# Antibody Fv variants against the Prp protease

The target was the ribosomal processing cysteine protease Prp from Enterococcaceae.

Target sequence: MIKAEFFRKEADRIVSFEMSGHADFAESGSDIVCAAASVLAMNVVNSIEELAGYQPIVDIDDGYLFVEILSDLSDKQIEITDILMNSLYIGLRDIEKEYNIYIRVK

Starting Fv, numbered sequentially along each chain: VH: QVQLVQSGAEVKKPGASVKVSCKGSGYKNLSLVIHWVRQAPGQRLEWIGEIIVNIEITRYNQKFKGRVTLTVDISASTAYMELSSLRSEDTAVYYCARLERKHTVLDIWGQGTLVTVSS VL: DVVMTQSPLSLPVTPGEPASISCRSSQSVLDNEGTTYLNWYLQKPGQSPQLLIYGISNRFSGVPDRFSGSGSGTDFTLKISRVEAEDVGVYYCMQRLDGLWTFGQGTKVEIK

Predicted starting complex, target first:
């Protein structure tokens, strides 16, 4: 089972997320749920770099991914990052609705 | 190698406050979570709270809420635990420890700071 | 709060013989995602705690294979297959369901 957890600061702003579970984020899996969750998570990491203009803190290992914002972001970077983080949250919640035995989102 | 070095022993009177420091050698641009745990003489370990250093998010054990404040000075690579309104029951060794996120464990601990509260 | 209860609280052992430490939680420590954050720490004399076992049965890096963890639900066990002199100290079980970390009383292991 994949676990996704989002961590929030004041004004319900997402500042980090963590994904772990059966599926190996560092290695390819054949599981449809794992592939979908991995693509959404990697898209957010890449989109923060391309659209918010910074590299977030990323910790990746076998079956594990953690992503956290930087401490010294501009108001624009904060806004763009929060939109991207919430887009990830929405996407993972949609997968959970169909595949709740394979993924949990909190 | 990351190490956590804590401030020295303190003797305080009831009603005072104490601020224990925890200096690390690798705070820069890393996701770091510092936990605080205490151990009264002959008692079990007791969790006080945690701080996510880079974004300054704190969580406290409800037992200590209102008396404990966790802070960080990122430029000094130092985390702090301040405990106010001290009582004799607060006499303990206070530890800081780093969270290893993948397994949700405390893998690196400071050496401990003895705080003695006596009149 | 989840209360963790260890037994025995004192365990004198002969070098080379096995040791077994029990840990019981006041409620299930299985989270909604099927994960159990049940860990074991060792505090050697004059030292800070060090991690031995995480997730019931997984040895942390560098921990000898004479240490093994088991259990489920509310009942957990740490075993040392052959106690060595370096194993003396106080062993703590710990859980962190819902982010509240609670420890057992500790079990003091001594060489006889």
């Amino acid at each position: 089972m994949i676990k996704a957890e989002f961590f929030r600061k004041e004004a319900d702003r997402i500042v980090s997320f963590e994904m772990s579970g059966h599926a190996d984020f560092a290695e390819s899996g054949s599981d449809i749920v794992c592939a979908a969750a991995s693509v959404l998570a990697m898209n957010v990491v890449n989109s923060i770099e391309e659209l918010a203009g910074y590299q977030p803190i990323v910790d990746i290992d076998d079956g594990y991914l953690f992503v956290e914002i930087l401490s010294d972001l501009s108001d624009k970077q904060i806004e763009i990052t929060d939109i991207l983080m919430n887009s990830l949250y929405i996407g993972l919640r949609d997968i959970e609705k169909e595949y709740n035995i394979y993924i949990r989102v909190k | 190698q990351v190490q956590l070095v804590q401030s020295g022993a303190e003797v305080k009177k009831p009603g005072a406050s104490v601020k224990v420091s925890c200096k690390g050698s690798g705070y820069k641009n890393l996701s770091l979570v510092i936990h605080w745990v205490r151990q009264a003489p002959g008692q079990r370990l007791e969790w006080i709270g945690e701080i996510i250093v880079n974004i300054e998010i704190t969580r406290y054990n409800q037992k200590f809420k209102g008396r404990v404040t966790l802070t960080v000075d990122i430029s000094a690579s130092t985390a702090y635990m301040e405990l106010s309104s001290l009582r004799s029951e607060d006499t303990a060794v206070y530890y800081c420890a780093r969270l290893e996120r993948k397994h949700t464990v405390l893998d690196i601990w400071g050496q401990g700071t003895l705080v003695t509260v006596s009149s | 709060d989840v209360v963790m209860t260890q037994s025995p609280l004192s365990l004198p052992v002969t070098p080379g013989e096995p040791a077994s430490i029990s840990c019981r939680s006041s409620q299930s420590v299985l989270d909604n995602e099927g994960t159990t954050y049940l860990n074991w720490y060792l505090q050697k004399p004059g030292q800070s705690p060090q991690l031995l076992i995480y997730g019931i049965s997984n040895r942390f890096s560098g921990v000898p294979d004479r240490f093994s963890g088991s259990g489920s639900g509310t009942d957990f066990t740490l075993k040392i297959s052959r106690v060595e002199a370096e194993d003396v100290g106080v062993y703590y079980c710990m859980q962190r369901l819902d982010g509240l970390w609670t420890f057992g009383q500790g079990t003091k292991v001594e060489i006889k």

All structures and binding outcomes here came from prediction, and none was measured.

## Light-chain T35D

Taken on its own, light-chain T35D was predicted to be roughly binding-neutral. The threonine, in CDR-L1, only grazed target K3, whereas the aspartate formed a salt bridge with it. The new charge pair may have gained no more than it cost to shed water from both partners. The starting design remained the running best.

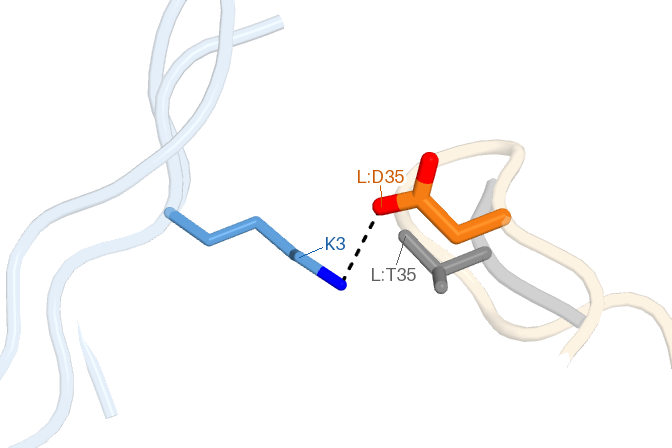
Light-chain T35D beside target K3, with the old side chain in gray, the new one in orange and target residues in blue. The close-ups each come from a single predicted structure, whose polar contacts are dashed; the text follows the consensus of the predictions, so the two can differ.

## Light-chain T35E

Predicted binding strength for the light-chain T35E variant was about level with the running best. The longer acid also formed a salt bridge with target K3. Elsewhere, heavy-chain N54 traded its hydrogen bond to the backbone of target I69 for packing against target I57. Neither acid offered a net benefit, and the threonine stayed.

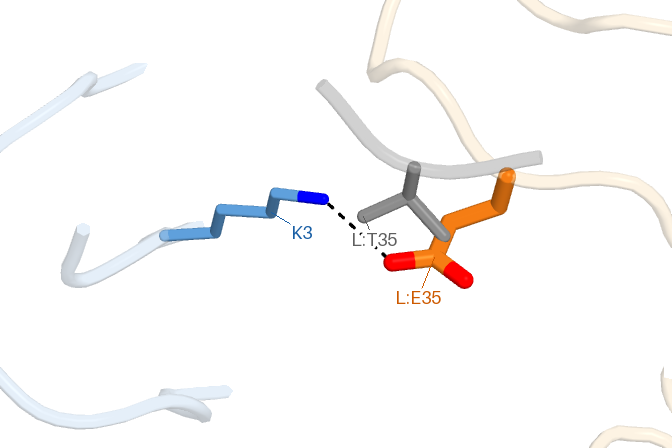
Light-chain T35E, shown with target K3.

## Light-chain E33R

For light-chain E33R, the predicted outcome was a large loss of affinity. The CDR-L1 glutamate had rested against target K3, and the arginine variant could not be placed reliably on the target. Repulsion between the new positive charge and that lysine was a plausible cause, though only an inference.

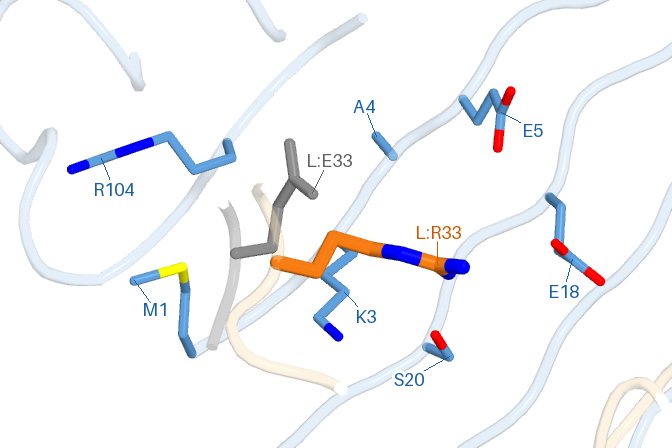
Light-chain E33R laid onto the earlier design's pose, with target M1, K3, A4, E5, E18, S20 and R104.

## Heavy-chain K102N

Modelling heavy-chain K102N suggested much poorer binding to the target. This CDR-H3 lysine had packed against target D61 and Y64, formed a salt bridge with D61 and hydrogen-bonded to the backbone of target D62. The variant gave no trustworthy bound structure. Asparagine, being short and neutral, probably lacked both the reach and the charge to serve this acidic patch.

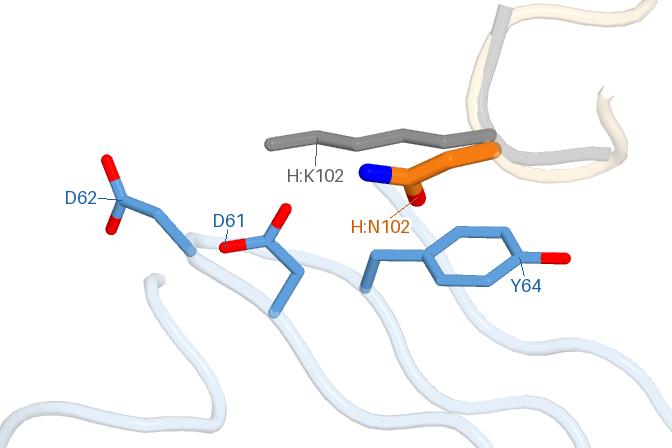
Heavy-chain K102N superimposed on the earlier design's pose, with target D61, D62 and Y64.

## Light-chain T35P

By itself, light-chain T35P appeared to disfavor binding in the prediction. The threonine's faint contact with target K3 hardly explained the loss, and the variant's placement was uncertain. Since both acids had been tolerated here, the likelier problem was proline itself, whose ring restricts the backbone and may have distorted CDR-L1.

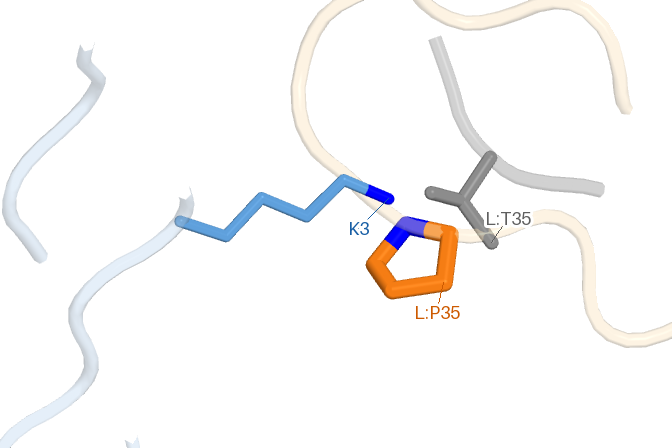
Light-chain T35P laid onto the earlier design's pose, near target K3.

## Heavy-chain R101Y

Computed binding strength for the heavy-chain R101Y variant was far lower than for the running best. The CDR-H3 arginine had lain against target F66 while forming a salt bridge with target E68. No dependable binding mode emerged with tyrosine. An aromatic ring could in principle supply the packing, but it had no positive charge to offer the glutamate.

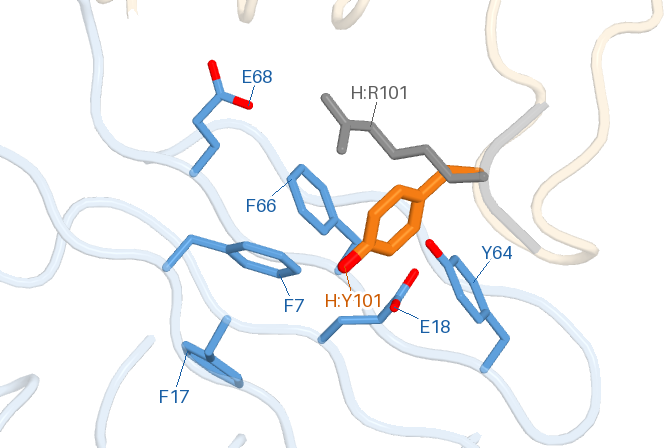
Heavy-chain R101Y overlaid on the earlier design's pose, with target F7, F17, E18, Y64, F66 and E68.

## Heavy-chain N54T

The predicted result of heavy-chain N54T was a steep drop in affinity. In CDR-H2, the asparagine had hydrogen-bonded to the backbone of target I69, and the variant's contacts could not be assigned with confidence. A backbone partner has little freedom to adjust, so the shorter, branched threonine may have been unable to meet it. The starting design was still the running best.

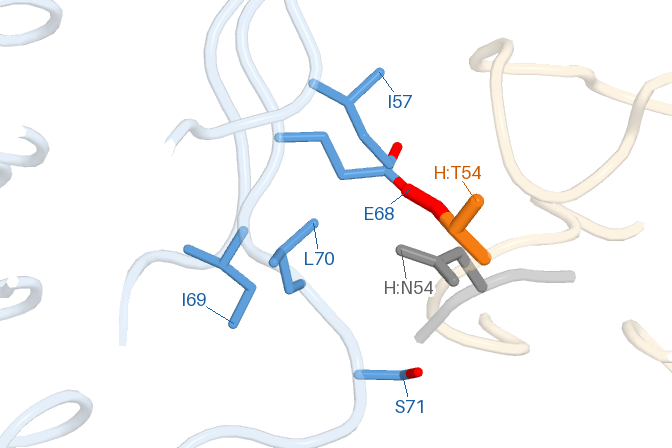
Heavy-chain N54T, shown with target I57, E68, I69, L70 and S71.

## Heavy-chain T104K

Modelling heavy-chain T104K suggested better binding to the target. The CDR-H3 threonine had made no consistent contact, while the lysine reached target E18 and formed a salt bridge. Putting an idle position to work apparently outweighed the loss of a hydrogen bond between heavy-chain S31 and target E68. This variant became the running best.

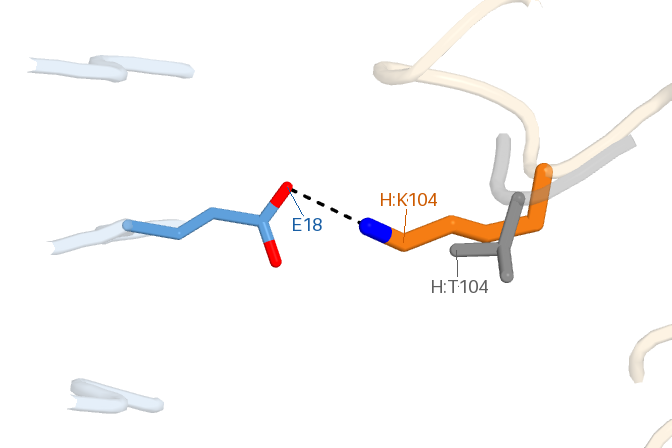
Heavy-chain T104K beside target E18.

## Heavy-chain I52L

As a single replacement, heavy-chain I52L was predicted to leave binding about the same. The CDR-H2 isoleucine had only brushed target E68, and the leucine made no lasting contact. There was presumably little to gain or lose by exchanging similar hydrophobic side chains at the margin of the interface. The isoleucine stayed.

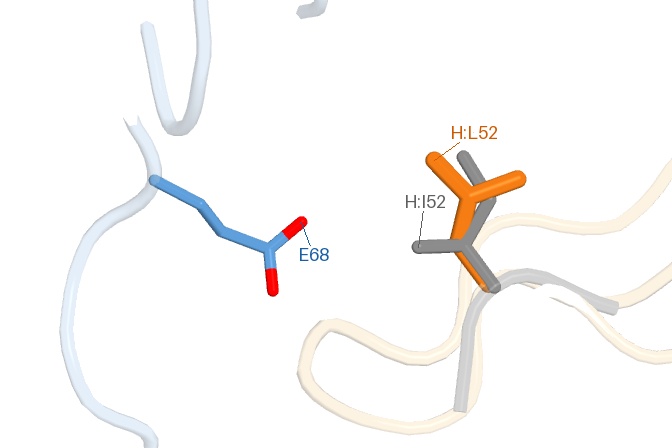
Heavy-chain I52L, shown with target E68.

## Heavy-chain N54Y

Expected binding strength for the heavy-chain N54Y variant fell far below that of the running best. In that design, the asparagine hydrogen-bonded to both target E68 and the backbone of target I69. The tyrosine variant had no reliable pose. With both a small and a large hydroxyl-bearing residue faring badly, the site seemed to depend on the amide's size and geometry, and N54 was retained.

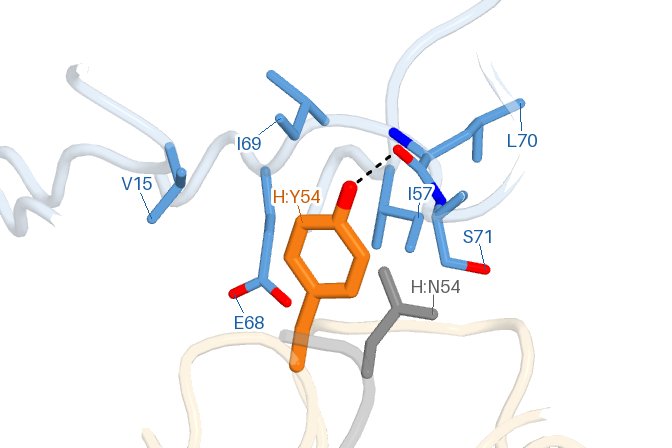
Heavy-chain N54Y among target V15, I57, E68, I69, L70 and S71.

## Light-chain E33W

For light-chain E33W, the predicted outcome was a gain of affinity. The glutamate had packed only against target K3. The tryptophan spread across target K3, A4, E5, R104 and K106 and hydrogen-bonded to E5. Lysine, arginine and glutamate all have nonpolar stems, which probably gave the broad indole ring a surface to lie on despite their charged tips.

Light-chain N32 also gained a backbone hydrogen bond to target K106, and heavy-chain N54 gained packing against target I57, while heavy-chain K28 lost a salt bridge with target D72. The replacement was carried forward with heavy-chain T104K.

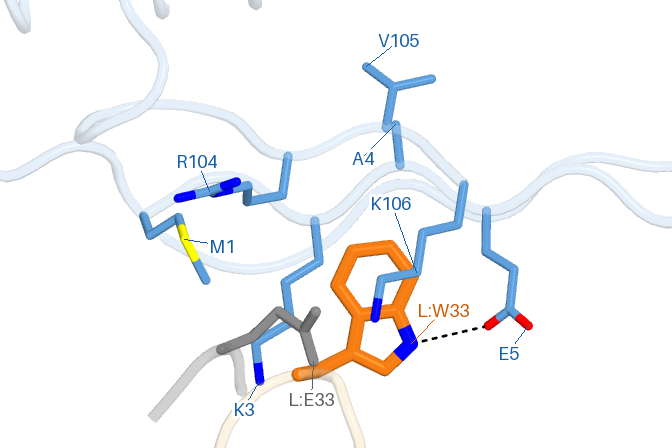
Light-chain E33W, shown with target M1, K3, A4, E5, R104, V105 and K106.

## Light-chain N32D

Modelling light-chain N32D pointed to stronger binding. The CDR-L1 asparagine had made a backbone hydrogen bond to target K106. The aspartate formed a salt bridge with that lysine and a backbone hydrogen bond to target R104. Because the two side chains are nearly the same size, the added negative charge beside two basic residues was the likely benefit. This variant became the running best.

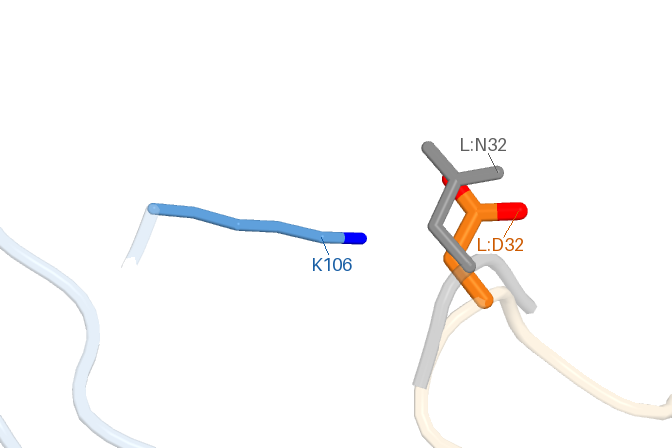
Light-chain N32D beside target K106.

## Heavy-chain R101Y on the updated background

Added alone to the running best, heavy-chain R101Y was predicted to disfavor binding strongly. This time the contacts could be read: tyrosine kept the packing against target F66 and added some against target E18, but the salt bridge to target E68 was gone. Neighboring heavy-chain K102 also lost its hydrogen bond to the backbone of target D62. Extra packing apparently could not stand in for arginine's charge and flexibility, and R101 stayed.

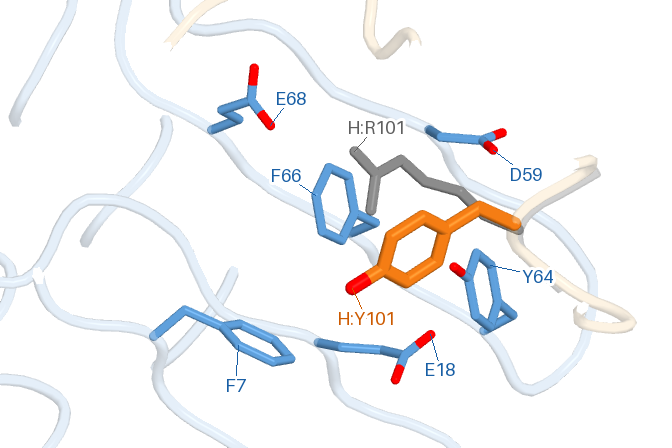
Heavy-chain R101Y among target F7, E18, D59, Y64, F66 and E68.

## Heavy-chain L30S

Predicted binding strength for the heavy-chain L30S variant was higher than for the running best. The CDR-H1 leucine had skimmed target I57, and the serine made similarly faint contact with target I57 and E68, which did little to explain the gain. However, adjacent heavy-chain N29 now packed against target L70, so the smaller residue may have let the loop settle differently. The replacement was carried forward.

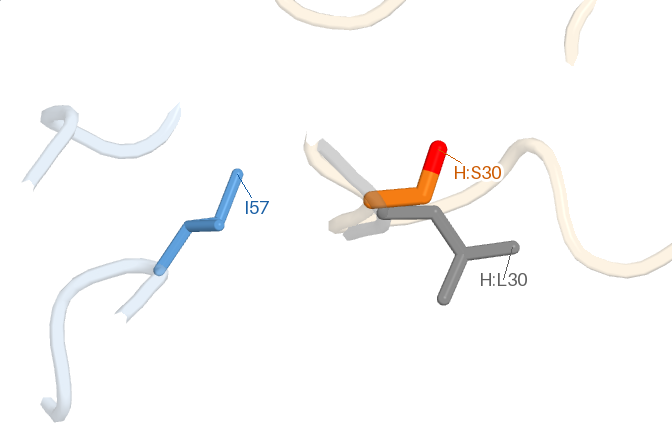
Heavy-chain L30S, shown with target I57.

## Light-chain W33D

For light-chain W33D, the predicted outcome was essentially no change in affinity. The aspartate gave up the tryptophan's packing across target K3, A4, E5, R104 and K106, and instead touched and hydrogen-bonded to target S20.

Contacts shifted elsewhere too. Heavy-chain K28 regained its salt bridge with target D72, and heavy-chain N29 hydrogen-bonded to the side chain and backbone of target S71. Hydrogen bonds were lost from heavy-chain N54 to target S71, heavy-chain K102 to target D62, and light-chain T35 to target K3. These changes may have roughly cancelled, and the running best kept its tryptophan.

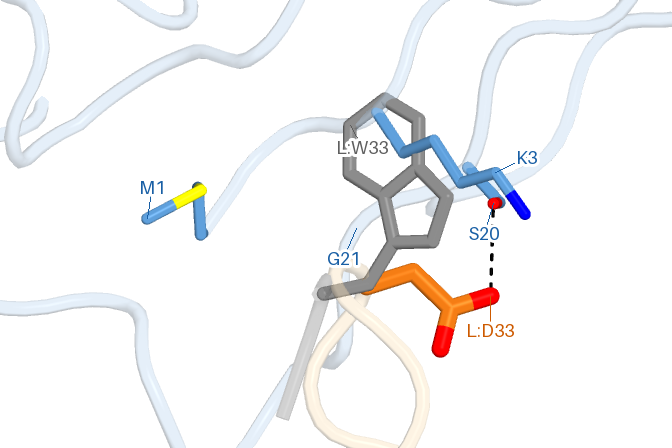
Light-chain W33D with the old binder laid onto the new pose, near target M1, K3, S20 and G21.

## Heavy-chain L30S + T104K with light-chain N32D + E33W

The best design overall combined these four replacements. It was predicted to bind far better than the start, and its interface was modelled with confidence.

Final Fv: VH: QVQLVQSGAEVKKPGASVKVSCKGSGYKNSSLVIHWVRQAPGQRLEWIGEIIVNIEITRYNQKFKGRVTLTVDISASTAYMELSSLRSEDTAVYYCARLERKHKVLDIWGQGTLVTVSS VL: DVVMTQSPLSLPVTPGEPASISCRSSQSVLDDWGTTYLNWYLQKPGQSPQLLIYGISNRFSGVPDRFSGSGSGTDFTLKISRVEAEDVGVYYCMQRLDGLWTFGQGTKVEIK

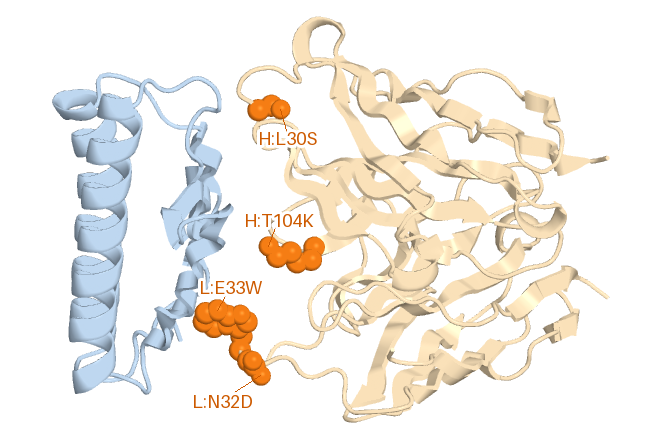
The whole final complex, with the target in pale blue, the binder in pale orange and the side chains that differ from the start as orange spheres.

## What the predictions favored against Prp

In heavy-chain CDR-H3, the predictions favored long, positive side chains facing an acidic and aromatic surface. K102 paired with target D61 and lay against target Y64, while K104 paired with target E18. R101 rested on target F66, although its earlier salt bridge to target E68 was not evident in the final model.

Elsewhere on the heavy chain, they favored asparagine at position 54 for hydrogen bonds to target E68 and the I69 backbone, and serine over leucine at position 30. Heavy-chain N29, S31, I55 and I57 also made contacts, but no alternatives were tried there.

In light-chain CDR-L1, they favored an acid at position 32 beside target K106. Position 33 did well with a broad aromatic side chain, and about equally well with aspartate making different contacts.

The replacements to avoid were those that removed the positive charge at heavy-chain 101 or 102, exchanged heavy-chain N54 for threonine or tyrosine, or put arginine at light-chain 33 or proline at light-chain 35. A new salt bridge was not always enough, since acids at light-chain 35 paired with target K3 without improving predicted binding.